# Substitutions in a minibinder against a DUF2147 protein

The target was a DUF2147 domain-containing protein from Xanthobacteraceae.

Target sequence: MRGLSPLLAALATLPFLATASLAASPDAAGVWLTDDGEAAVEFKACPEGLCGTIVWLKTPLDEGQPAQDDNNPDASLRSRPLCGLPIVGGLRRNGDRLDGGWIYDPESGRRYQLVIRQHEREALDVTAYMGVEALGQTVAWHRAPAGQERCAPPAKAGR

Starting binder: MSLAAEFRDLFRRVEERDGRTPLFFPMYRQELANRLDNGGRLSPQEERIMRRAIRKMRRALAA

Here is the predicted structure of the unmutated complex.
């Protein structure tokens, strides 16, 4: 007796193309005021991911001269103006955060590892750390208002 | 008051009042204050970094 078992249930499952929904990443492109209100930083796409430059300073002059990167540990870089200075690099999208990047603090001349998260559309949670993220410091940067002043040629102070 | 003592006093006062400091990532400057407390020295550049931080915190407290 030949038992034909047609047990090939055709798994005519429609292929649910799992839409690979990219998890929502921070929307960090644009201009952001630092937590202390002393600078504005512009994030733009760059070859390494997302990059940030200083585009405004509350105090653009240091003793009548344009503020410079004078605390840089590399003496050959100390004459760079702070306006236009690259201070964020290497940020890459990673699920619901941006990470793998660095931030440079010209006030101390120090460079930190950087993670950005976003829980509100108009604010970024910016975490700077060395080695261990949980030991880092997190601050909030807020999206700059429309019409945010940007680094202009320095006015001739006091002639 | 020593440079480290002034930094720590201002840091404490501004944090207590505002819940944060006007310093961008204060960790390194806290380390400099620790070095001074342990009998170490700062370079002229490191002293300038600390004095700028102190001025910034004084301005914040005056506001």
């Amino acid at each position: 007796m030949r038992g034909l078992s047609p047990l090939l249930a055709a798994l005519a499952t429609l292929p649910f193309l799992a839409t690979a929904s990219l998890a929502a990443s921070p929307d960090a492109a644009g201009v952001w005021l630092t937590d202390d209100g002393e600078a504005a930083v512009e994030f733009k796409a760059c070859p390494e991911g997302l990059c940030g430059t200083i585009v405004w300073l509350k105090t653009p002059l240091d003793e009548g001269q344009p503020a410079q990167d004078d605390n840089n540990p590399d003496a050959s870089l100390r004459s760079r103006p702070l306006c236009g200075l690259p201070i964020v690099g290497g940020l890459r999208r990673n699920g619901d955060r941006l990470d793998g990047g660095w931030i440079y603090d010209p006030e101390s001349g120090r460079r930190y590892q950087l993670v950005i998260r976003q829980h509100e559309r108009e604010a970024l949670d910016v975490t700077a750390y060395m080695g261990v993220e949980a030991l880092g410091q997190t601050v909030a940067w807020h999206r700059a208002p429309a019409g945010q002043e940007r680094c202009a040629p320095p006015a001739k102070a006091g002639r | 008051m020593s440079l480290a003592a002034e930094f720590r006093d201002l840091f404490r006062r501004v944090e207590e009042r505002d819940g944060r400091t006007p310093l961008f990532f204060p960790m390194y400057r806290q380390e400099l204050a620790n070095r001074l407390d342990n009998g170490g020295r700062l370079s002229p550049q490191e002293e300038r970094i600390m004095r700028r931080a102190i001025r910034k915190m004084r301005r914040a407290l005056a506001a």

All structures and binding changes described here were predicted by computation, not measured in the lab.

## Design 1: F24Y/K56Q

In the starting binder, loop residue Phe24 packed against the target's Ile103, Asp105 and Trp141. Lys56, in helix 3, formed salt bridges with target Asp36 and Glu107 and lay against Glu38. With F24Y/K56Q, predicted binding was weaker. No reliable pose emerged; removing a positive charge beside acidic residues may have contributed.

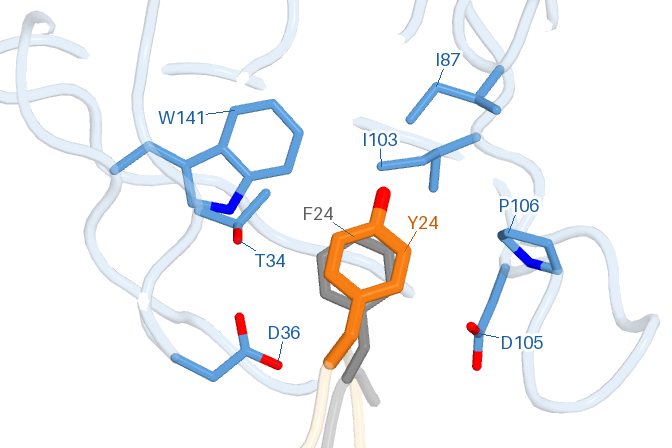
F24Y near target Ile103, Asp105 and Trp141, with the old side chain gray, the new one orange and target residues blue. Only one of the repeated predictions is pictured each time, with dashes for its possible hydrogen bonds; some don't hold up in repeat predictions, and the text doesn't count them.

## Design 2: R20L/K56Q

K56Q was next paired with R20L, replacing a loop arginine that formed a salt bridge with target Asp35. Predicted affinity was lower, and the binder's placement was again uncertain. Both substitutions removed charges that complemented the target. The shared K56Q was a plausible cause, but was never tested alone.

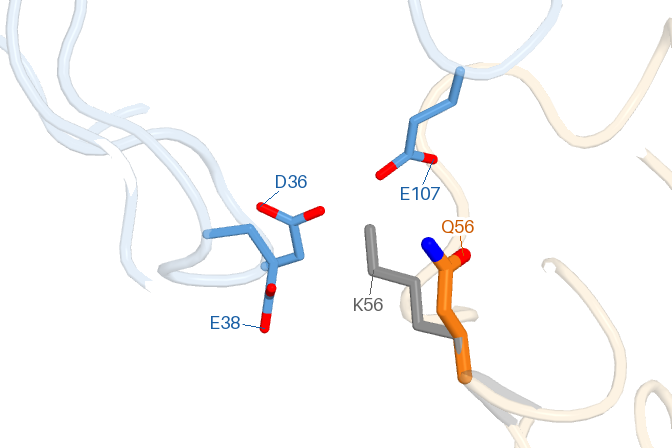
K56Q near target Asp36, Glu38 and Glu107, with the variant laid onto the earlier pose.

## Design 3: F24M/R29Y

F24M replaced the ring lying against target Ile103, Asp105 and Trp141, while R29Y replaced a helix 2 arginine paired with target Asp105 and Glu107. Predicted binding was much stronger, and this design became the parent.

Met24 packed against Asp105 and made a backbone hydrogen bond to target Asp36, while Tyr29 only grazed the surface. Binder Pro22 gained contact with target Glu38, Phe25 with Asp105, and the Met27 backbone with Gln137. Met27 left target Tyr112, and Lys56 left Asp36. Flexible methionine may have let the loop settle better, though either substitution could have been responsible.

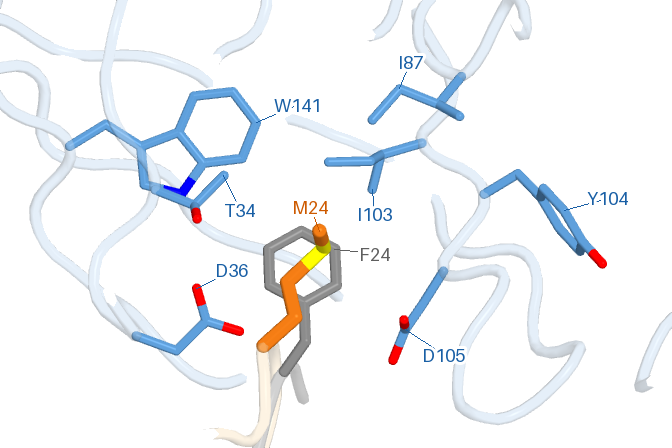
F24M among target Asp36, Ile103, Asp105 and Trp141.

## Design 4: P22A/M24A

Both substitutions fell in the binder loop, where Pro22 rested on target Glu38 and Met24 contacted Asp36 and Asp105. The calculation strongly disfavored the pair. Ala24 made backbone hydrogen bonds to target Asp36 and Glu107 but no longer packed on Asp105, and Ala22 merely brushed Asp36. The loop probably missed proline's rigidity, methionine's bulk, or both.

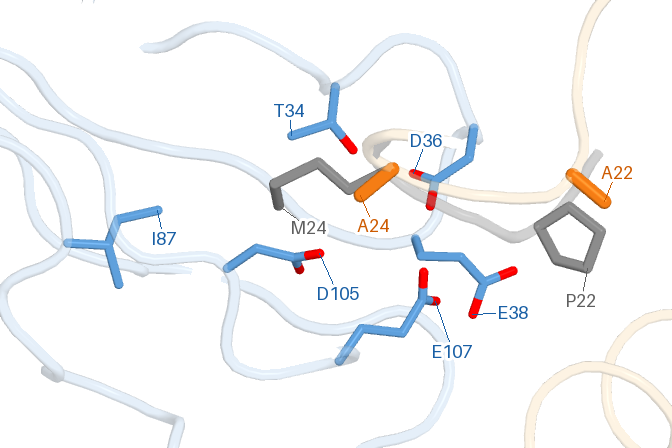
P22A and M24A near target Asp36, Glu38 and Asp105.

## Design 5: I49L/K56E

In helix 3 of the parent, Ile49 packed against target Asn71 and Ser108, and Lys56 formed salt bridges with Glu38 and Glu107. Predicted affinity fell sharply with I49L/K56E. No dependable pose was found. Repulsion between Glu56 and the target glutamates seemed likelier than a problem with leucine's shape, although the two were not separated.

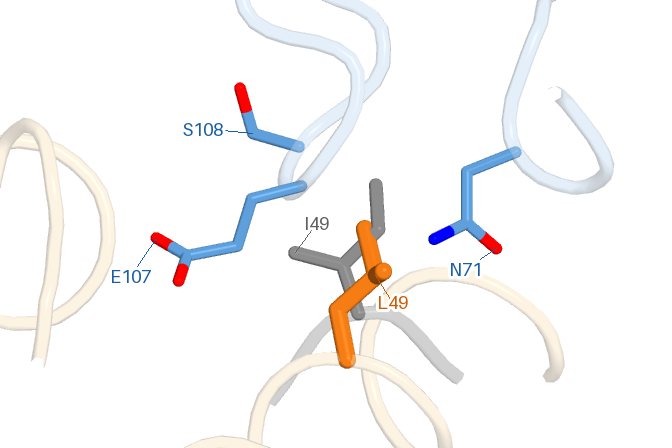
I49L beside target Asn71, Glu107 and Ser108.

## Design 6: Y29L/R48D

Binder Tyr29 lightly touched target Asp105, Glu107 and Ser108, while Arg48 in helix 3 sat near the like-charged target Arg78. Y29L/R48D was predicted to destabilize the complex greatly. Leu29 held no lasting contact, Asp48 skimmed target Asn71, and binder Phe25 left target Gln137. Any relief of repulsion was apparently outweighed, perhaps by loss of the tyrosine ring or by added negative charge against a largely acidic site.

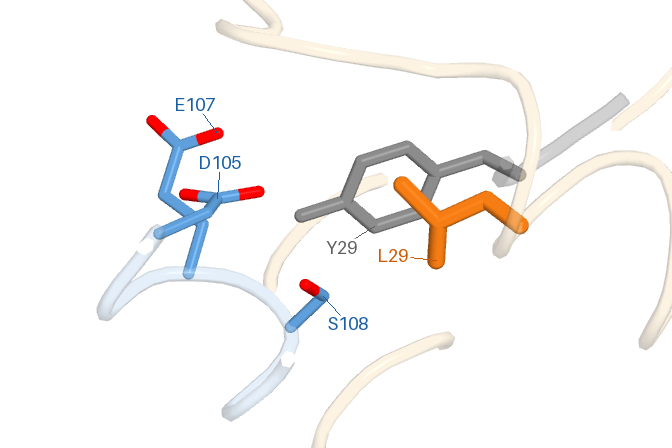
Y29L near target Asp105, Glu107 and Ser108.

## Design 7: T21D/M27P

The binder's loop residue Thr21 grazed target Asp36, and Met27 in helix 2 both packed against target Gln137 and hydrogen-bonded to it through the backbone. Predicted binding became far weaker with T21D/M27P. Pro27, which has no backbone NH, kept only the packing, and binder Met24 lost its bond to Asp36. Asp21 lay near target Asp35, so charge repulsion may have compounded a backbone distortion.

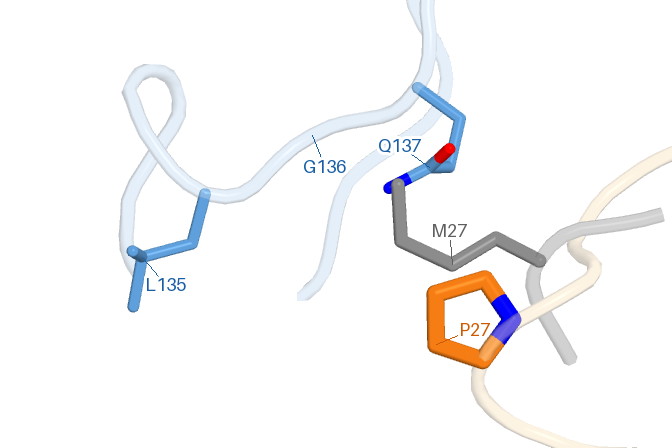
M27P beside target Leu135, Gly136 and Gln137.

## Design 8: M27I/Y29M

This design changed helix 2 at Met27, which lay on target Gln137, and Tyr29, at the edge of target Asp105, Glu107 and Ser108. It was expected to reduce affinity substantially. Ile27 packed on target Tyr112 and Gln137 without the backbone hydrogen bond, and Met29 packed on Ser108. Binder Pro22 and Phe25 left Glu38 and Gln137, respectively, suggesting that the new packing came at the loop's expense.

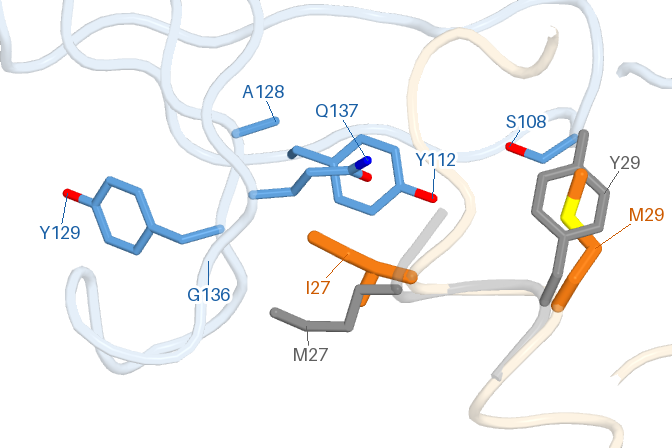
M27I and Y29M near target Ser108, Tyr112 and Gln137, with the old binder laid onto the new pose.

## Design 9: R20E/L23V

These loop positions made only glancing contact in the parent, Arg20 with target Asp35 and Asp36, and Leu23 with Asp36 and Glu107. Predicted affinity was much lower after substitution. The new residues remained peripheral, but binder Phe25 traded its contacts with target Asp105 and Gln137 for Val126. A glutamate beside the aspartates may have displaced the loop.

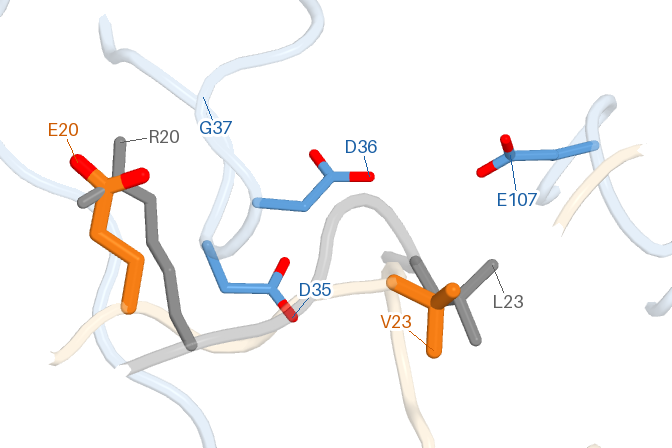
R20E and L23V near target Asp35, Asp36 and Glu107.

## Design 10: R20M/L23Y

The same binder positions, bordering target Asp35, Asp36 and Glu107, received methionine and tyrosine. This combination was heavily disfavored by the calculation. Met20 packed on Asp35 and Tyr23 made little contact, while binder Pro22 and Phe25 again came away from target Glu38 and Gln137. Losing the positive charge could have mattered even without introducing a negative one.

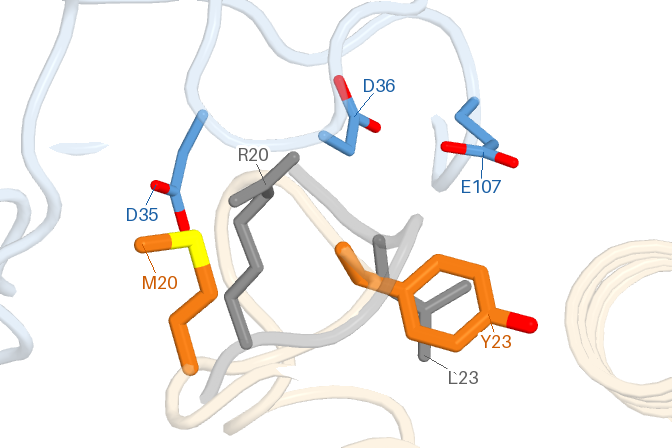
R20M and L23Y near target Asp35, Asp36 and Glu107, with the old binder laid onto the new pose.

## Design 11: P22E/Y29E

Glutamates replaced binder Pro22, which packed on target Glu38, and Tyr29, which bordered Asp105, Glu107 and Ser108. Predicted binding weakened greatly. Glu22 sat close to Glu38, Glu29 brushed Glu107, and binder Lys56 lost its salt bridge to Glu38. Electrostatic repulsion was the likely explanation.

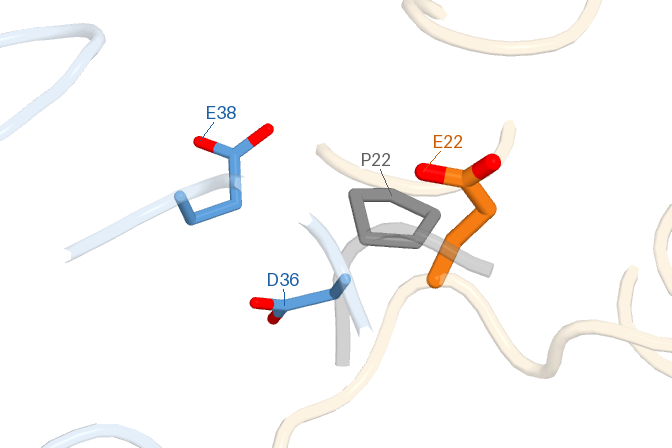
P22E beside target Asp36 and Glu38.

## Design 12: P26S/R52Q

Binder Pro26 in helix 2 scarcely reached target Gln137, whereas Arg52 in helix 3 formed salt bridges with target Asp62 and Asp70. P26S/R52Q was predicted to stabilize the complex and became the new parent, retaining F24M/R29Y.

Ser26 took over the backbone hydrogen bond to Gln137 from binder Met27, which now packed on target Tyr112 and Ala128. Gln52 hydrogen-bonded to target Asn71, and binder Pro22 left Glu38. Freeing a backbone NH at position 26 may have reseated helix 2, though neither substitution was isolated.

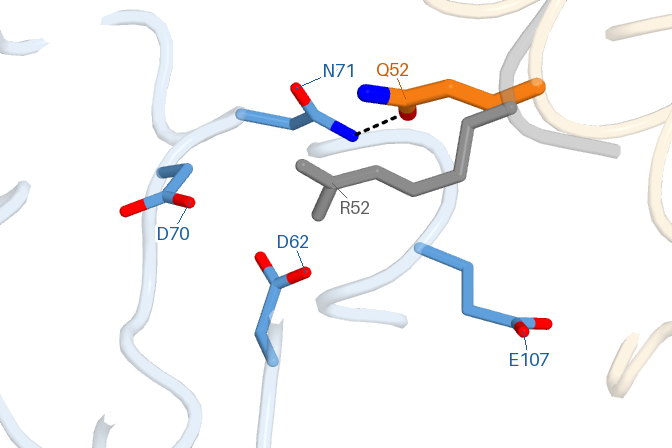
R52Q near target Asp62, Asp70 and Asn71.

## Design 13: R20A/Q52H

In the new parent, Arg20 packed on target Asp35 and hydrogen-bonded to its backbone, and Gln52 bonded to target Asn71. R20A/Q52H was expected to reduce affinity. Ala20 only grazed Asp35, and His52 only grazed target Glu107. Losing both side-chain hydrogen bonds probably outweighed the restored bond from the Met27 backbone to target Gln137.

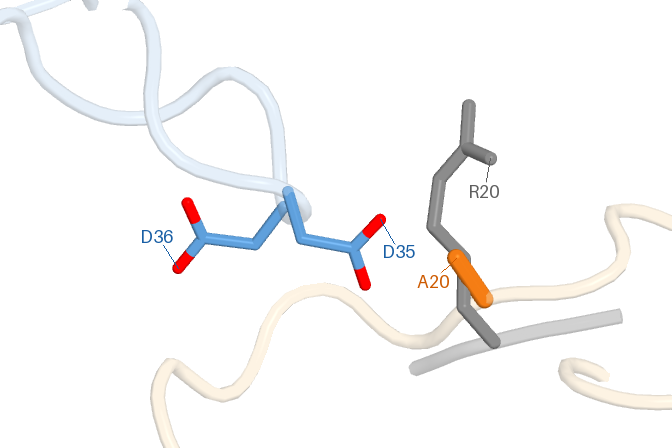
R20A beside target Asp35 and Asp36.

## Design 14: L23H/F25D

Binder Leu23 lay loosely beside target Asp36 and Glu107, while Phe25 packed among Ile103, Asp105, Tyr112, Ala128 and Gln137. Predicted affinity dropped steeply with L23H/F25D. His23 hydrogen-bonded to Glu107, and Asp25 to target Ser108 and Tyr112, but Asp25 also faced the like charge of Asp105. Binder Ser26 lost its bond to Gln137, and Met27 left Tyr112 and Ala128. Polar bonds apparently could not replace an aromatic anchor.

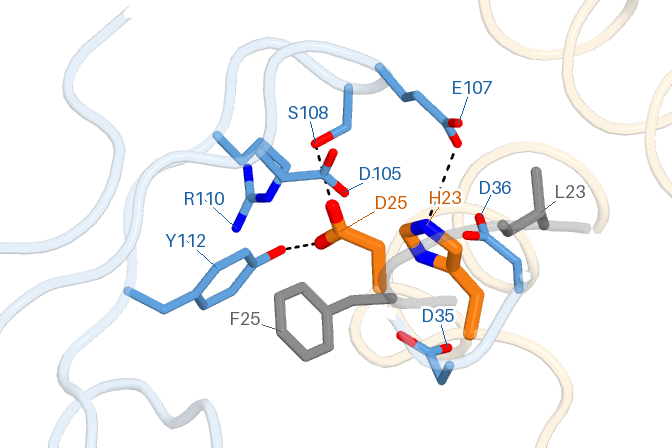
L23H and F25D near target Asp105, Glu107, Ser108 and Tyr112.

## Design 15: R20K/S26Y

The parent's Arg20 bonded to the backbone of target Asp35, and Ser26 used its own backbone to bond to target Gln137. R20K/S26Y left predicted binding essentially unchanged, and the parent was kept. Both hydrogen bonds survived, and Tyr26 added packing on Gln137. This suggested that lysine could stand in for arginine, and that position 26 mattered mainly through its backbone.

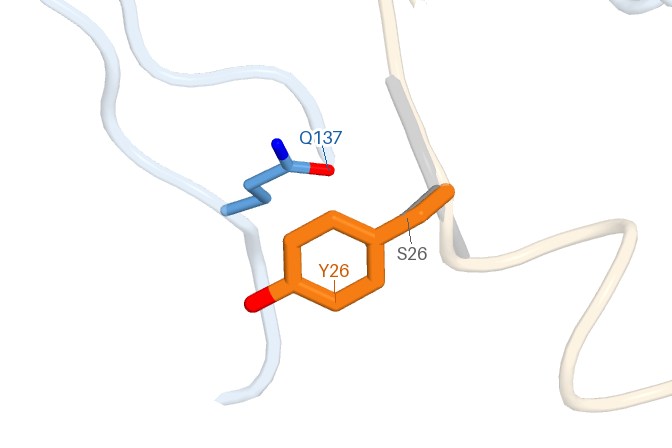
S26Y beside target Gln137.

## Design 16: P22S/M27Y

Binder Pro22 now just brushed target Asp36, while Met27 packed against Tyr112, Ala128, Gly136 and Gln137. P22S/M27Y was predicted to destabilize the complex severely. Ser22 remained peripheral, and Tyr27 made a backbone hydrogen bond to Gln137 without reproducing methionine's packing. The rigid ring probably fitted poorly, and serine may also have loosened the loop.

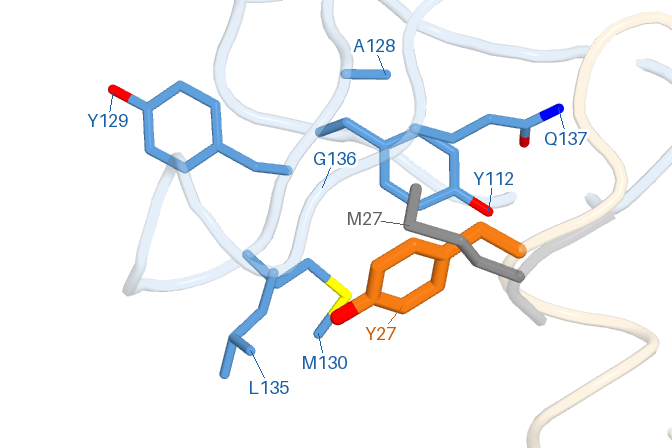
M27Y near target Tyr112, Ala128, Gly136 and Gln137.

## What the predictions favor

Design 12, carrying F24M/P26S/R29Y/R52Q, was the best overall, with a confidently modelled interface and much stronger predicted binding than the starting binder.

Final binder: MSLAAEFRDLFRRVEERDGRTPLMFSMYYQELANRLDNGGRLSPQEERIMRQAIRKMRRALAA

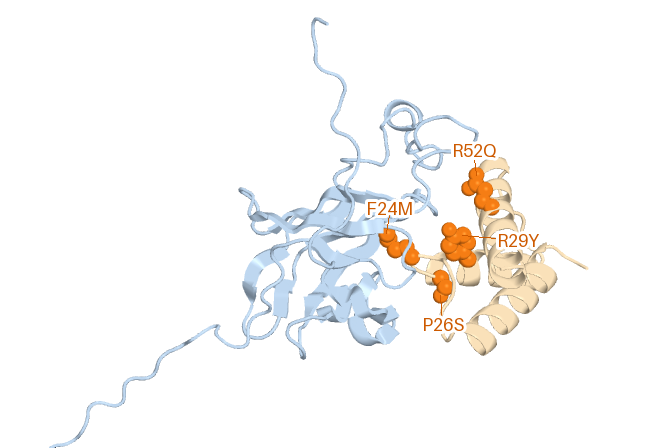
The final complex, with the target pale blue, the binder pale orange and the side chains that differ from the start as orange spheres.

Because substitutions came in pairs, preferences at single positions remain inferences. The predictions favored a hydrophobic center: binder Phe25 among target Ile103, Tyr112 and Ala128, with flexible methionines at 24, against Asp105, and 27, against Tyr112, Ala128 and Gln137. Position 26 suited a residue with a backbone NH available to Gln137, and binder Tyr28 and Tyr29 covered target Ser108, with Tyr28 also reaching Arg110.

Around this center, the calculation favored arginine or lysine at binder position 20, by target Asp35, and lysine at 56, by Glu38 and Glu107. Binder Gln45, Ile49 and Gln52 surrounded target Asn71, with the glutamines supplying hydrogen bonds and isoleucine the packing.

The predictions argued against adding acidic residues near the target's carboxylates, and against replacing Pro22, Phe25 or Met27. More salt bridges did not ensure higher predicted affinity, since both accepted designs gave some up while gaining packing and new backbone hydrogen bonds.